A minibinder against acetolactate synthase from Blattabacterium cuenoti

The surface we are looking at, on acetolactate synthase from Blattabacterium cuenoti, had two parts: one face of a helix and the exposed edge of a neighboring strand. The starting binder, 63 residues long, covered it with two helices and a strand of its own. Every structure and outcome here was predicted by computer, and none came from an assay.

The target, possibly one domain of the enzyme: MKQKKFRIRVVGENDNRLLSRILIILNRKNLKILYIHGDMNIKNNLKNEHQYIIDLECFKEQLIQIKKLIEKLIGIICISYHHQPLLMKEPIKNI

The starting binder: QDELEKAIEALKEVIKELQELKENDDGFEPDFLEVALETNAEVLPQIEEASQAGPSSFDIRLN

Computed backbone of the complex, before any changes:
Amino acid sequence: MKQKKFRIRVVGENDNRLLSRILIILNRKNLKILYIHGDMNIKNNLKNEHQYIIDLECFKEQLIQIKKLIEKLIGIICISYHHQPLLMKEPIKNI
Amino acid sequence: QDELEKAIEALKEVIKELQELKENDDGFEPDFLEVALETNAEVLPQIEEASQAGPSSFDIRLN
Repeated sequence: MKQKKFRIRVVGENDNRLLSRILIILNRKNLKILYIHGDMNIKNNLKNEHQYIIDLECFKEQLIQIKKLIEKLIGIICISYHHQPLLMKEPIKNI
Repeated sequence: QDELEKAIEALKEVIKELQELKENDDGFEPDFLEVALETNAEVLPQIEEASQAGPSSFDIRLN
């Protein structure tokens, strides 16, 4: 079994502790966090929503556990993930 | 702008809480507390830098 890279997208309500709660869950599983993008000013019907894009390196089983824990946090609207490919396209042939 | 500052203050409070837990920890969860402190200590300055450049978004590179 080999760890893979995943990207998760989390959308939540305007809660200034939401990022910290997500990080605690990730740290509890000791996952390798590669990158976090946050936007705390996603306007939706007069409300600011938060969007976090997080790149992780972990086993798929760990990702499934993380998704279940995060989606149960108060204020989470949705969470999704996809596997990030290591290669972009088929190799370019030389010669 | 104001949302990033609120998140920064929340992160500072979390770091303080983790430091207090580590100081009072009798060895039950030392690995979690150490990882959590390292992660938050790496995240906080990058969000602080982003608050100077843009009002509502940030990008953080880890490891």

A script chose the mutations, applying each set to the best design so far, which I will call the parent sequence. Mutations always refer to the binder.

Trial 1. We begin with Phe32 to Trp and Ser57 to Thr. Phe32, in the second helix, lay against target Ile24, Asn27 and Arg28; Ser57, in the strand, touched target Asp39. Predicted binding held steady, and the parent sequence stayed. Thr57 preserved its contact, but Trp32 kept only target Arg28, and binder Glu29 lost its salt bridge to that arginine. A larger ring seemed tolerable without adding anything.

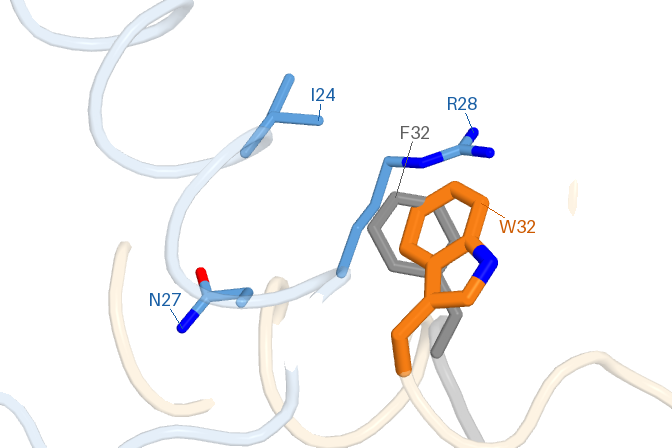
Phe32 to Trp beside target Ile24, Asn27 and Arg28, with the old side chain gray, the new one orange and target residues blue. The close-ups each come from a single predicted structure, whose polar contacts are dashed; a bond that most other predictions lack is treated as absent in the text.

Trial 2. Ile60 to Val changed a strand residue that met target Ile36 through both side-chain packing and a backbone hydrogen bond. The variant was a better predicted binder and became the parent sequence. Val60 kept only the hydrogen bond, while binder Val14 reached target Ser20. Perhaps the shorter side chain, still branched and well suited to a strand, let the binder settle closer.

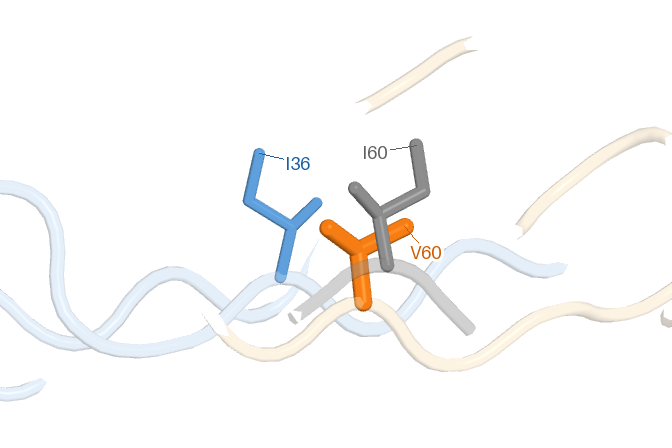
Ile60 to Val beside target Ile36.

Trial 3. Phe32 to Glu came with Leu62 to Tyr. Phe32 covered the target helix; Leu62 touched target Ile33 and paired backbones with target Leu34. Following these mutations, modelled binding was severely impaired, and both were discarded. The binder could not be placed reliably. A charge against target Ile24, or extra bulk at the strand's end, might have been responsible.

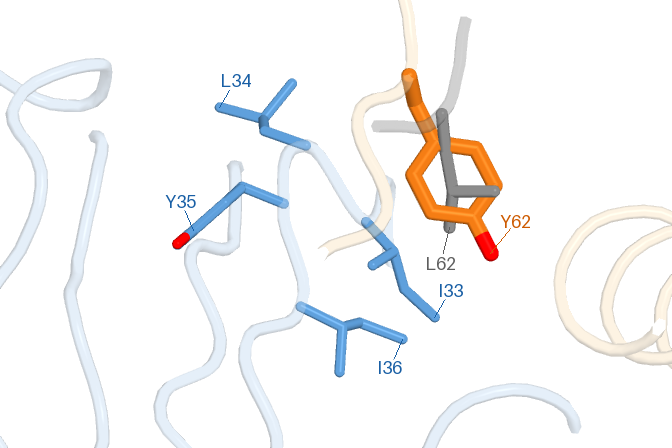
Leu62 to Tyr beside target Ile33, Leu34, Tyr35 and Ile36.

Trial 4. Next came Ala36 to Gln and Phe58 to Met. Ala36, in the second helix, touched target Asn27. Phe58, in the strand, nestled among target Leu19, Ile36, Gly38, Met40 and Tyr52. Binding dropped in the model, so neither was kept. Gln36 reached target Ile24 and hydrogen-bonded to Asn27, but Met58 packed only against target Gly38 and Tyr52. A flexible chain probably filled that hollow less well than a ring.

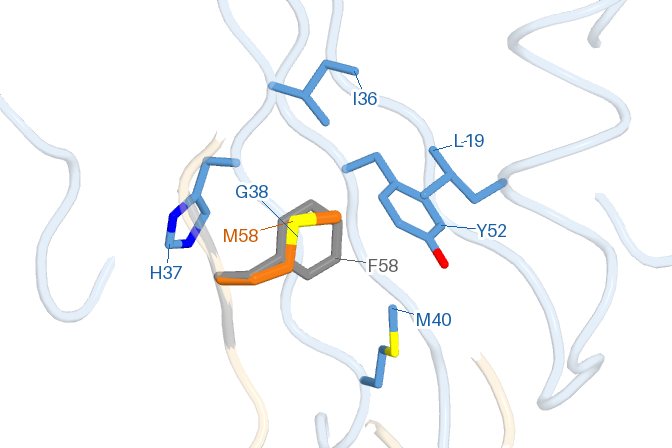
Phe58 to Met among target Leu19, Ile36, His37, Gly38, Met40 and Tyr52.

Trial 5. Leu11 to Ala was paired with Glu29 to Asp. Leu11, in the first helix, grazed target Ser20, and Glu29, in a loop, formed the salt bridge with target Arg28. This was a worse predicted binder than the parent sequence and was set aside. Ala11 still grazed the serine, but Asp29, apparently too short, lost the bridge. Trimming the leucine may also have loosened the binder's core.

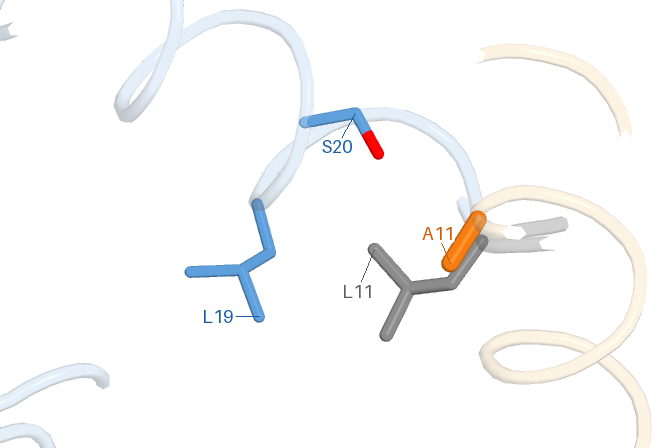
Leu11 to Ala near target Leu19 and Ser20.

Trial 6. Here we had Lys6 to Tyr and Val60 to Phe. Lys6, in the first helix, rested on target Asn16, and Val60 paired backbones with target Ile36. The complex showed greatly impaired predicted binding, and the parent sequence stood. No dependable placement emerged. Crowding at position 60 would fit valine's advantage over isoleucine, although the tyrosine could also have been at fault.

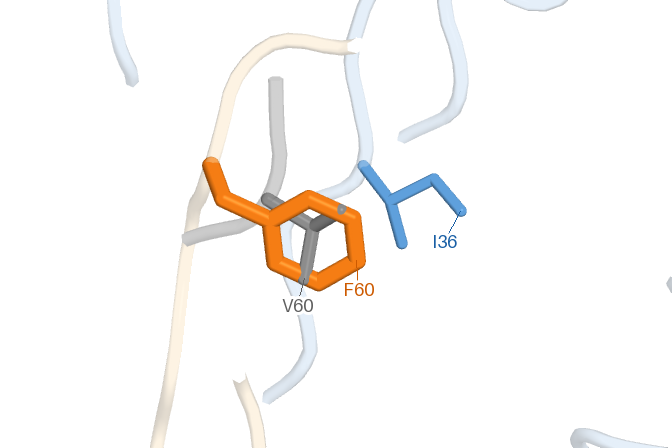
Val60 to Phe beside target Ile36.

Trial 7. Phe58 to Ser came alone, at the residue that filled the hollow around target Leu19 and Tyr52 and made backbone hydrogen bonds to target His37 and Gly38. Predicted binding fell sharply, and the mutation was rejected. The model found no convincing arrangement. Serine could offer the same backbone bonds, so the missing hydrophobic ring was the likely cause.

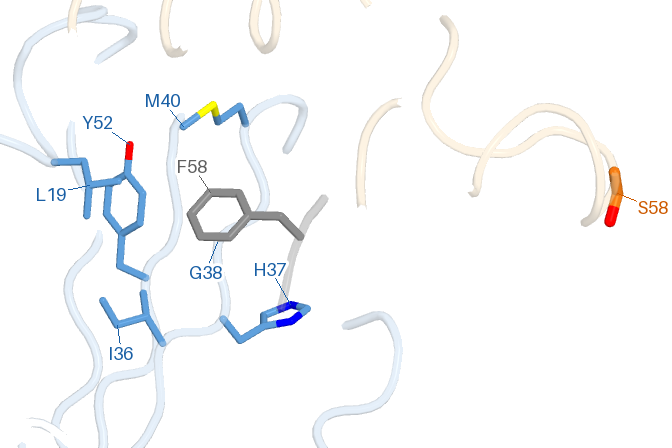
Phe58 to Ser, laid onto the earlier design's pose, among target Leu19, Ile36, His37, Gly38, Met40 and Tyr52.

Trial 8. Ala10 to Asp accompanied Arg61 to Tyr. Ala10, in the first helix, touched target Asn16, and Arg61, in the strand, lay along target Tyr35. The variant was expected to bind better and became the parent sequence. Asp10 met target Arg17 and hydrogen-bonded to target Ser20, while Tyr61 stayed against Tyr35. Binder Glu13 and Glu17 lost their salt bridges to Arg17. An acid in that polar patch, or ring against ring, could have outweighed the loss.

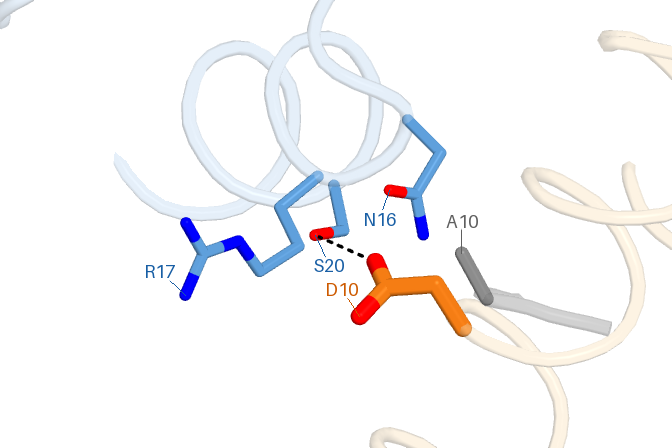
Ala10 to Asp beside target Asn16, Arg17 and Ser20.

Trial 9. Lys6 to Arg and Ile8 to Ala both fell in the first helix. Lys6 touched target Asn16 and made a backbone hydrogen bond with it; Ile8 had no lasting target contact. After these mutations, computed binding was much weaker, and neither survived. Arg6 kept the touch but lost the bond. That hardly explained so large a fall; losing Ile8 may have unsettled the binder's fold.

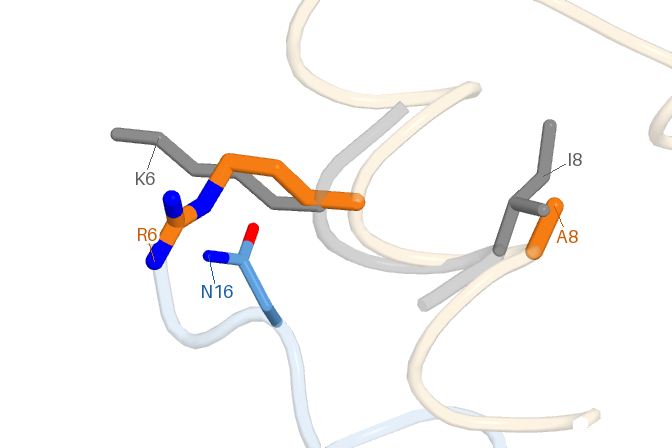
Lys6 to Arg and Ile8 to Ala, with target Asn16.

Trial 10. Leu11 to Gly and Phe32 to Gly changed residues that rested, respectively, on target Ser20 and on target Ile24, Asn27 and Arg28. Binding dropped steeply in the model, and the parent sequence remained. The binder's position became uncertain. Glycine removes packing surface and tends to destabilize helices, so either site could have suffered.

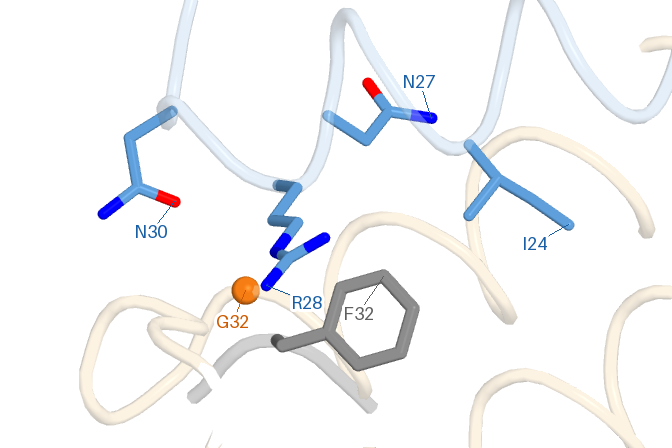
Phe32 to Gly near target Ile24, Asn27, Arg28 and Asn30.

Trial 11. Val43 to Met came with Asn63 to Gln. Val43, in the second helix, touched target Leu23, and the terminal Asn63 brushed target Lys32. The variant was a far worse predicted binder and was dropped. Gln63 changed little, while Met43 additionally reached target Ile36. Binder Leu11 and Thr39 lost packing against the target helix, suggesting that the longer methionine wedged the partners apart.

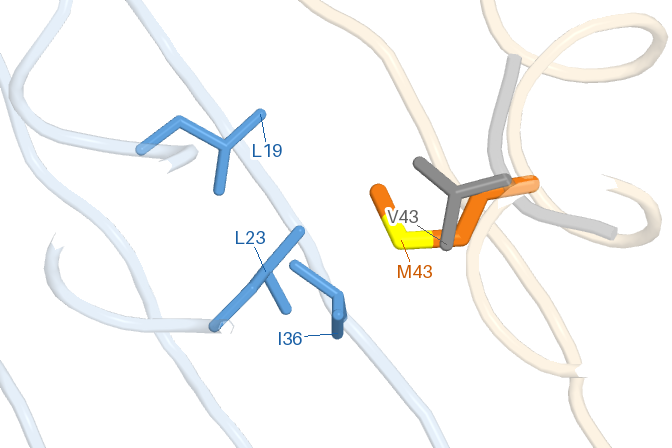
Val43 to Met among target Leu19, Leu23 and Ile36.

Trial 12. Then came Glu20 to Phe and Asn40 to His. Glu20, in the first helix, made no regular target contact; Asn40, in the second, only skimmed target Leu23 and Asn27. The complex showed improved predicted binding, and both entered the parent sequence. Phe20 remained off the interface, while His40 settled onto target Leu23 and Ile24. Covering those hydrophobic residues plausibly helped, though an indirect contribution from Phe20 remained possible.

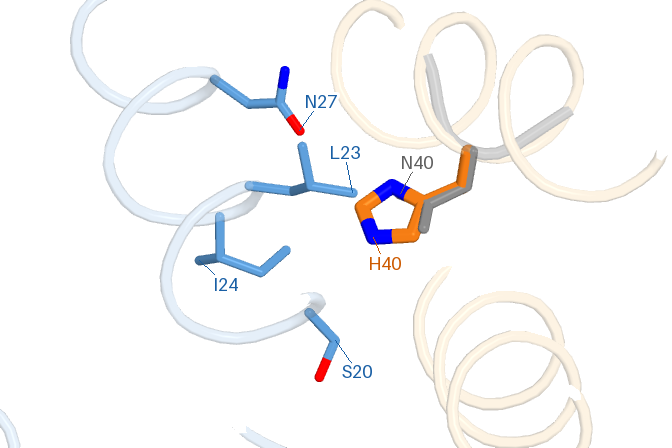
Asn40 to His near target Ser20, Leu23, Ile24 and Asn27.

Trial 13. Phe32 to His and Ser57 to His revisited the ring on the target helix and the serine beside target Asp39. Modelled binding declined, and neither was retained. His57 added target His37, but His32 held only target Arg28, and binder Lys6 left target Asn16. Tryptophan had lost the same contacts at position 32 without an overall penalty, so histidine's greater polarity, or the change at 57, may have mattered.

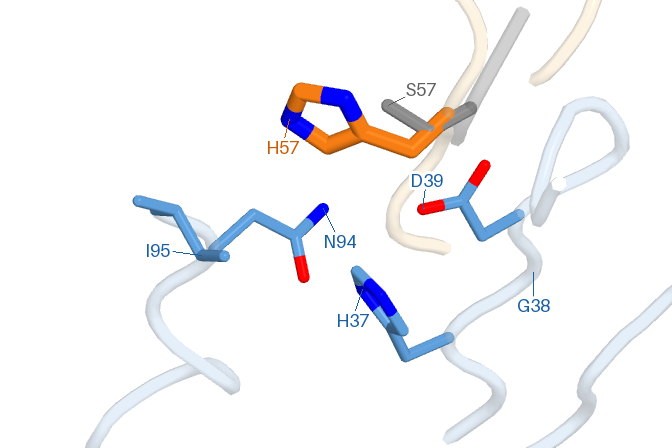
Ser57 to His near target His37, Gly38 and Asp39.

Trial 14. Leu11 to Ala returned, now with Val35 to Pro. Leu11 lay against target Ser20, and Val35, in the second helix, against target Asn27. This variant was predicted to bind far worse than the parent sequence and was discarded. Pro35 kept its contact and added a backbone hydrogen bond, but Ala11 scarcely reached Ser20, and binder Asp10 lost its bond to that serine. Proline may have distorted one helix while alanine loosened the other.

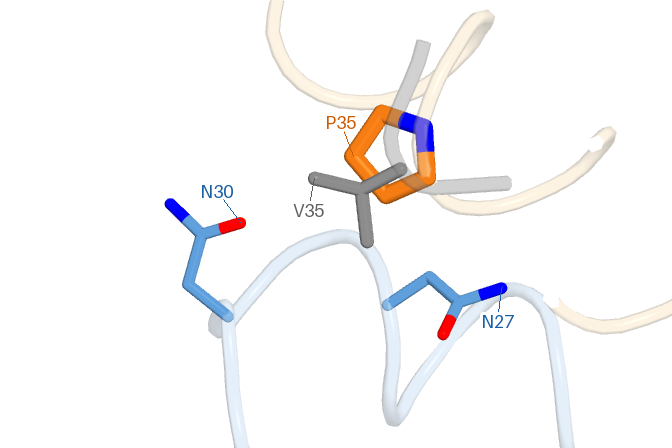
Val35 to Pro near target Asn27 and Asn30.

Trial 15. Ser56 to Lys altered the loop leading into the strand, where serine hydrogen-bonded to target Asp39 and paired backbones with target Met40. Following the mutation, predicted binding was impaired, so serine stayed. Lys56 kept the backbone pairing and touched target Asn41, but lost the bond to Asp39 and made no salt bridge in its place. A short hydrogen-bond donor apparently fitted better than a long, oppositely charged one.

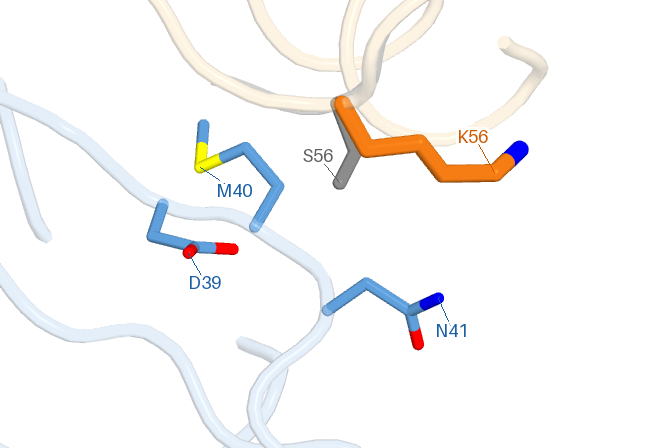
Ser56 to Lys beside target Asp39, Met40 and Asn41.

Trial 16. His40 to Phe was combined with Asp59 to Ser. His40 covered target Leu23 and Ile24; Asp59, in the strand, hydrogen-bonded to target Tyr35 and His37. Binding rose in the model, giving a new parent sequence. Ser59 kept both bonds, Phe40 added target Ser20, and binder Leu18 reached target Ile24. A more hydrophobic ring probably suited this patch, although shedding the charge at 59 could have contributed.

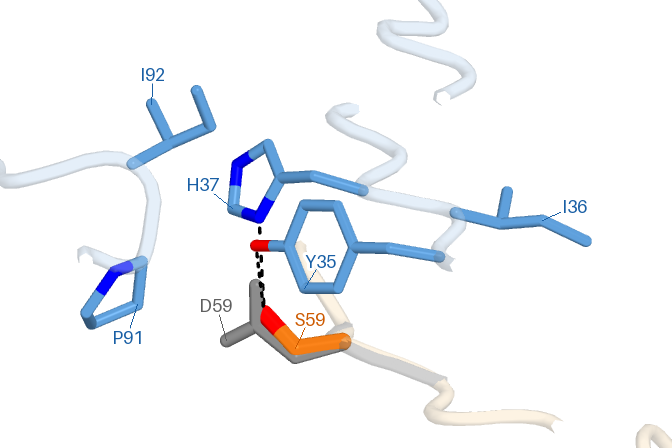
Asp59 to Ser near target Tyr35, Ile36 and His37.

Trial 17. Leu18 to Tyr changed the first-helix residue that now touched target Ile24. The variant was a worse predicted binder, and leucine remained. Tyr18 still met Ile24, but binder Phe40 lost its hold on target Ser20 and Ile24. The bulkier side chain seemed to compete with its neighbor for the same surface.

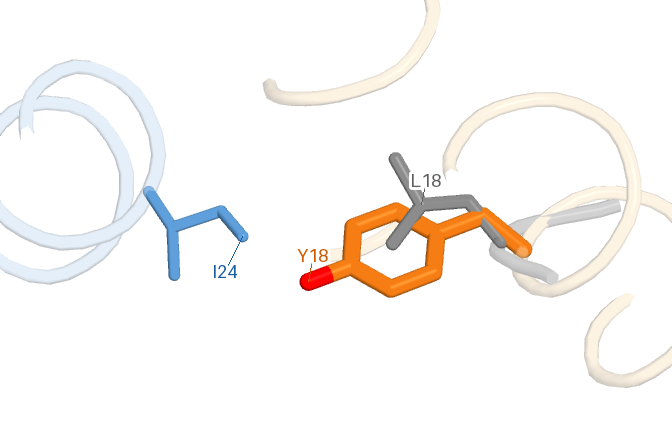
Leu18 to Tyr beside target Ile24.

Trial 18. Lys16 to Arg came with Phe40 to His. Lys16, in the first helix, had no persistent target contact, while Phe40 spanned target Ser20, Leu23 and Ile24. The complex showed much poorer computed binding, and both were rejected. Arg16 stayed clear of the target, His40 kept only Leu23, and binder Leu11 and Leu18 lost their contacts. Binder Glu13 and Glu17 regained salt bridges to target Arg17, which apparently could not make up for the lost packing.

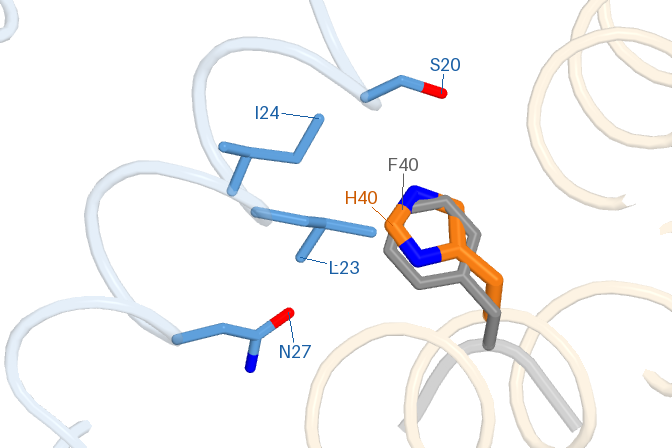
Phe40 to His near target Ser20, Leu23, Ile24 and Asn27.

Trial 19. Lys6 to Ile and Phe32 to Thr changed the residues resting on target Asn16 and on target Ile24, Asn27 and Arg28. Predicted binding fell a long way, and the parent sequence stood. Ile6 kept its contact, but Thr32 only brushed Asn27 and Arg28, and binder Leu18, Glu29 and Val35 all lost contacts. Threonine was probably too small to anchor this end of the interface.

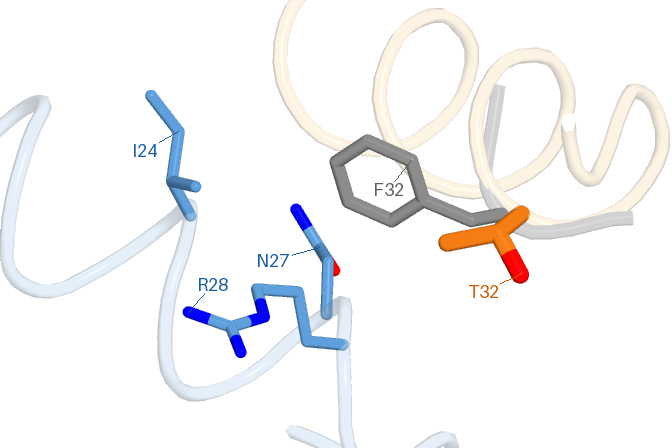
Phe32 to Thr near target Ile24, Asn27 and Arg28.

The best design was therefore the one from trial 16, predicted to bind far better than the start, with a confidently modelled interface. It carried Ala10 to Asp, Glu20 to Phe, Asn40 to Phe, Asp59 to Ser, Ile60 to Val and Arg61 to Tyr.

Its sequence: QDELEKAIEDLKEVIKELQFLKENDDGFEPDFLEVALETFAEVLPQIEEASQAGPSSFSVYLN

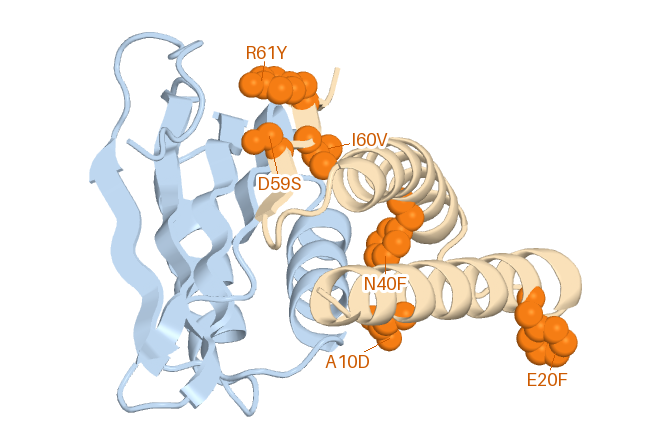
The whole final complex, with the target pale blue, the binder pale orange and side chains that differ from the start as orange spheres.

So what did this target want? Along its strand edge, the predictions favored backbone pairing through binder positions 56, 58, 60 and 62. The clearest preferences, from single mutations, were Phe58 in the hydrophobic hollow, a compact Val60, and Ser56 beside target Asp39. The best design also met target Tyr35 with a small polar residue at 59 and a ring at 61.

On the target helix, the predictions favored hydrophobic rings at binder positions 32 and 40, supported by leucines at 11 and 18, with Asp10 near target Arg17 and Ser20 and Glu29 reaching target Arg28. Apart from Leu18, that evidence came from paired mutations and was less certain. The predictions argued against small or polar replacements for the three interface phenylalanines, extra bulk at 18, 43 or 60, and glycine or proline in the helices. Above all, they favored a snug fit over additional salt bridges.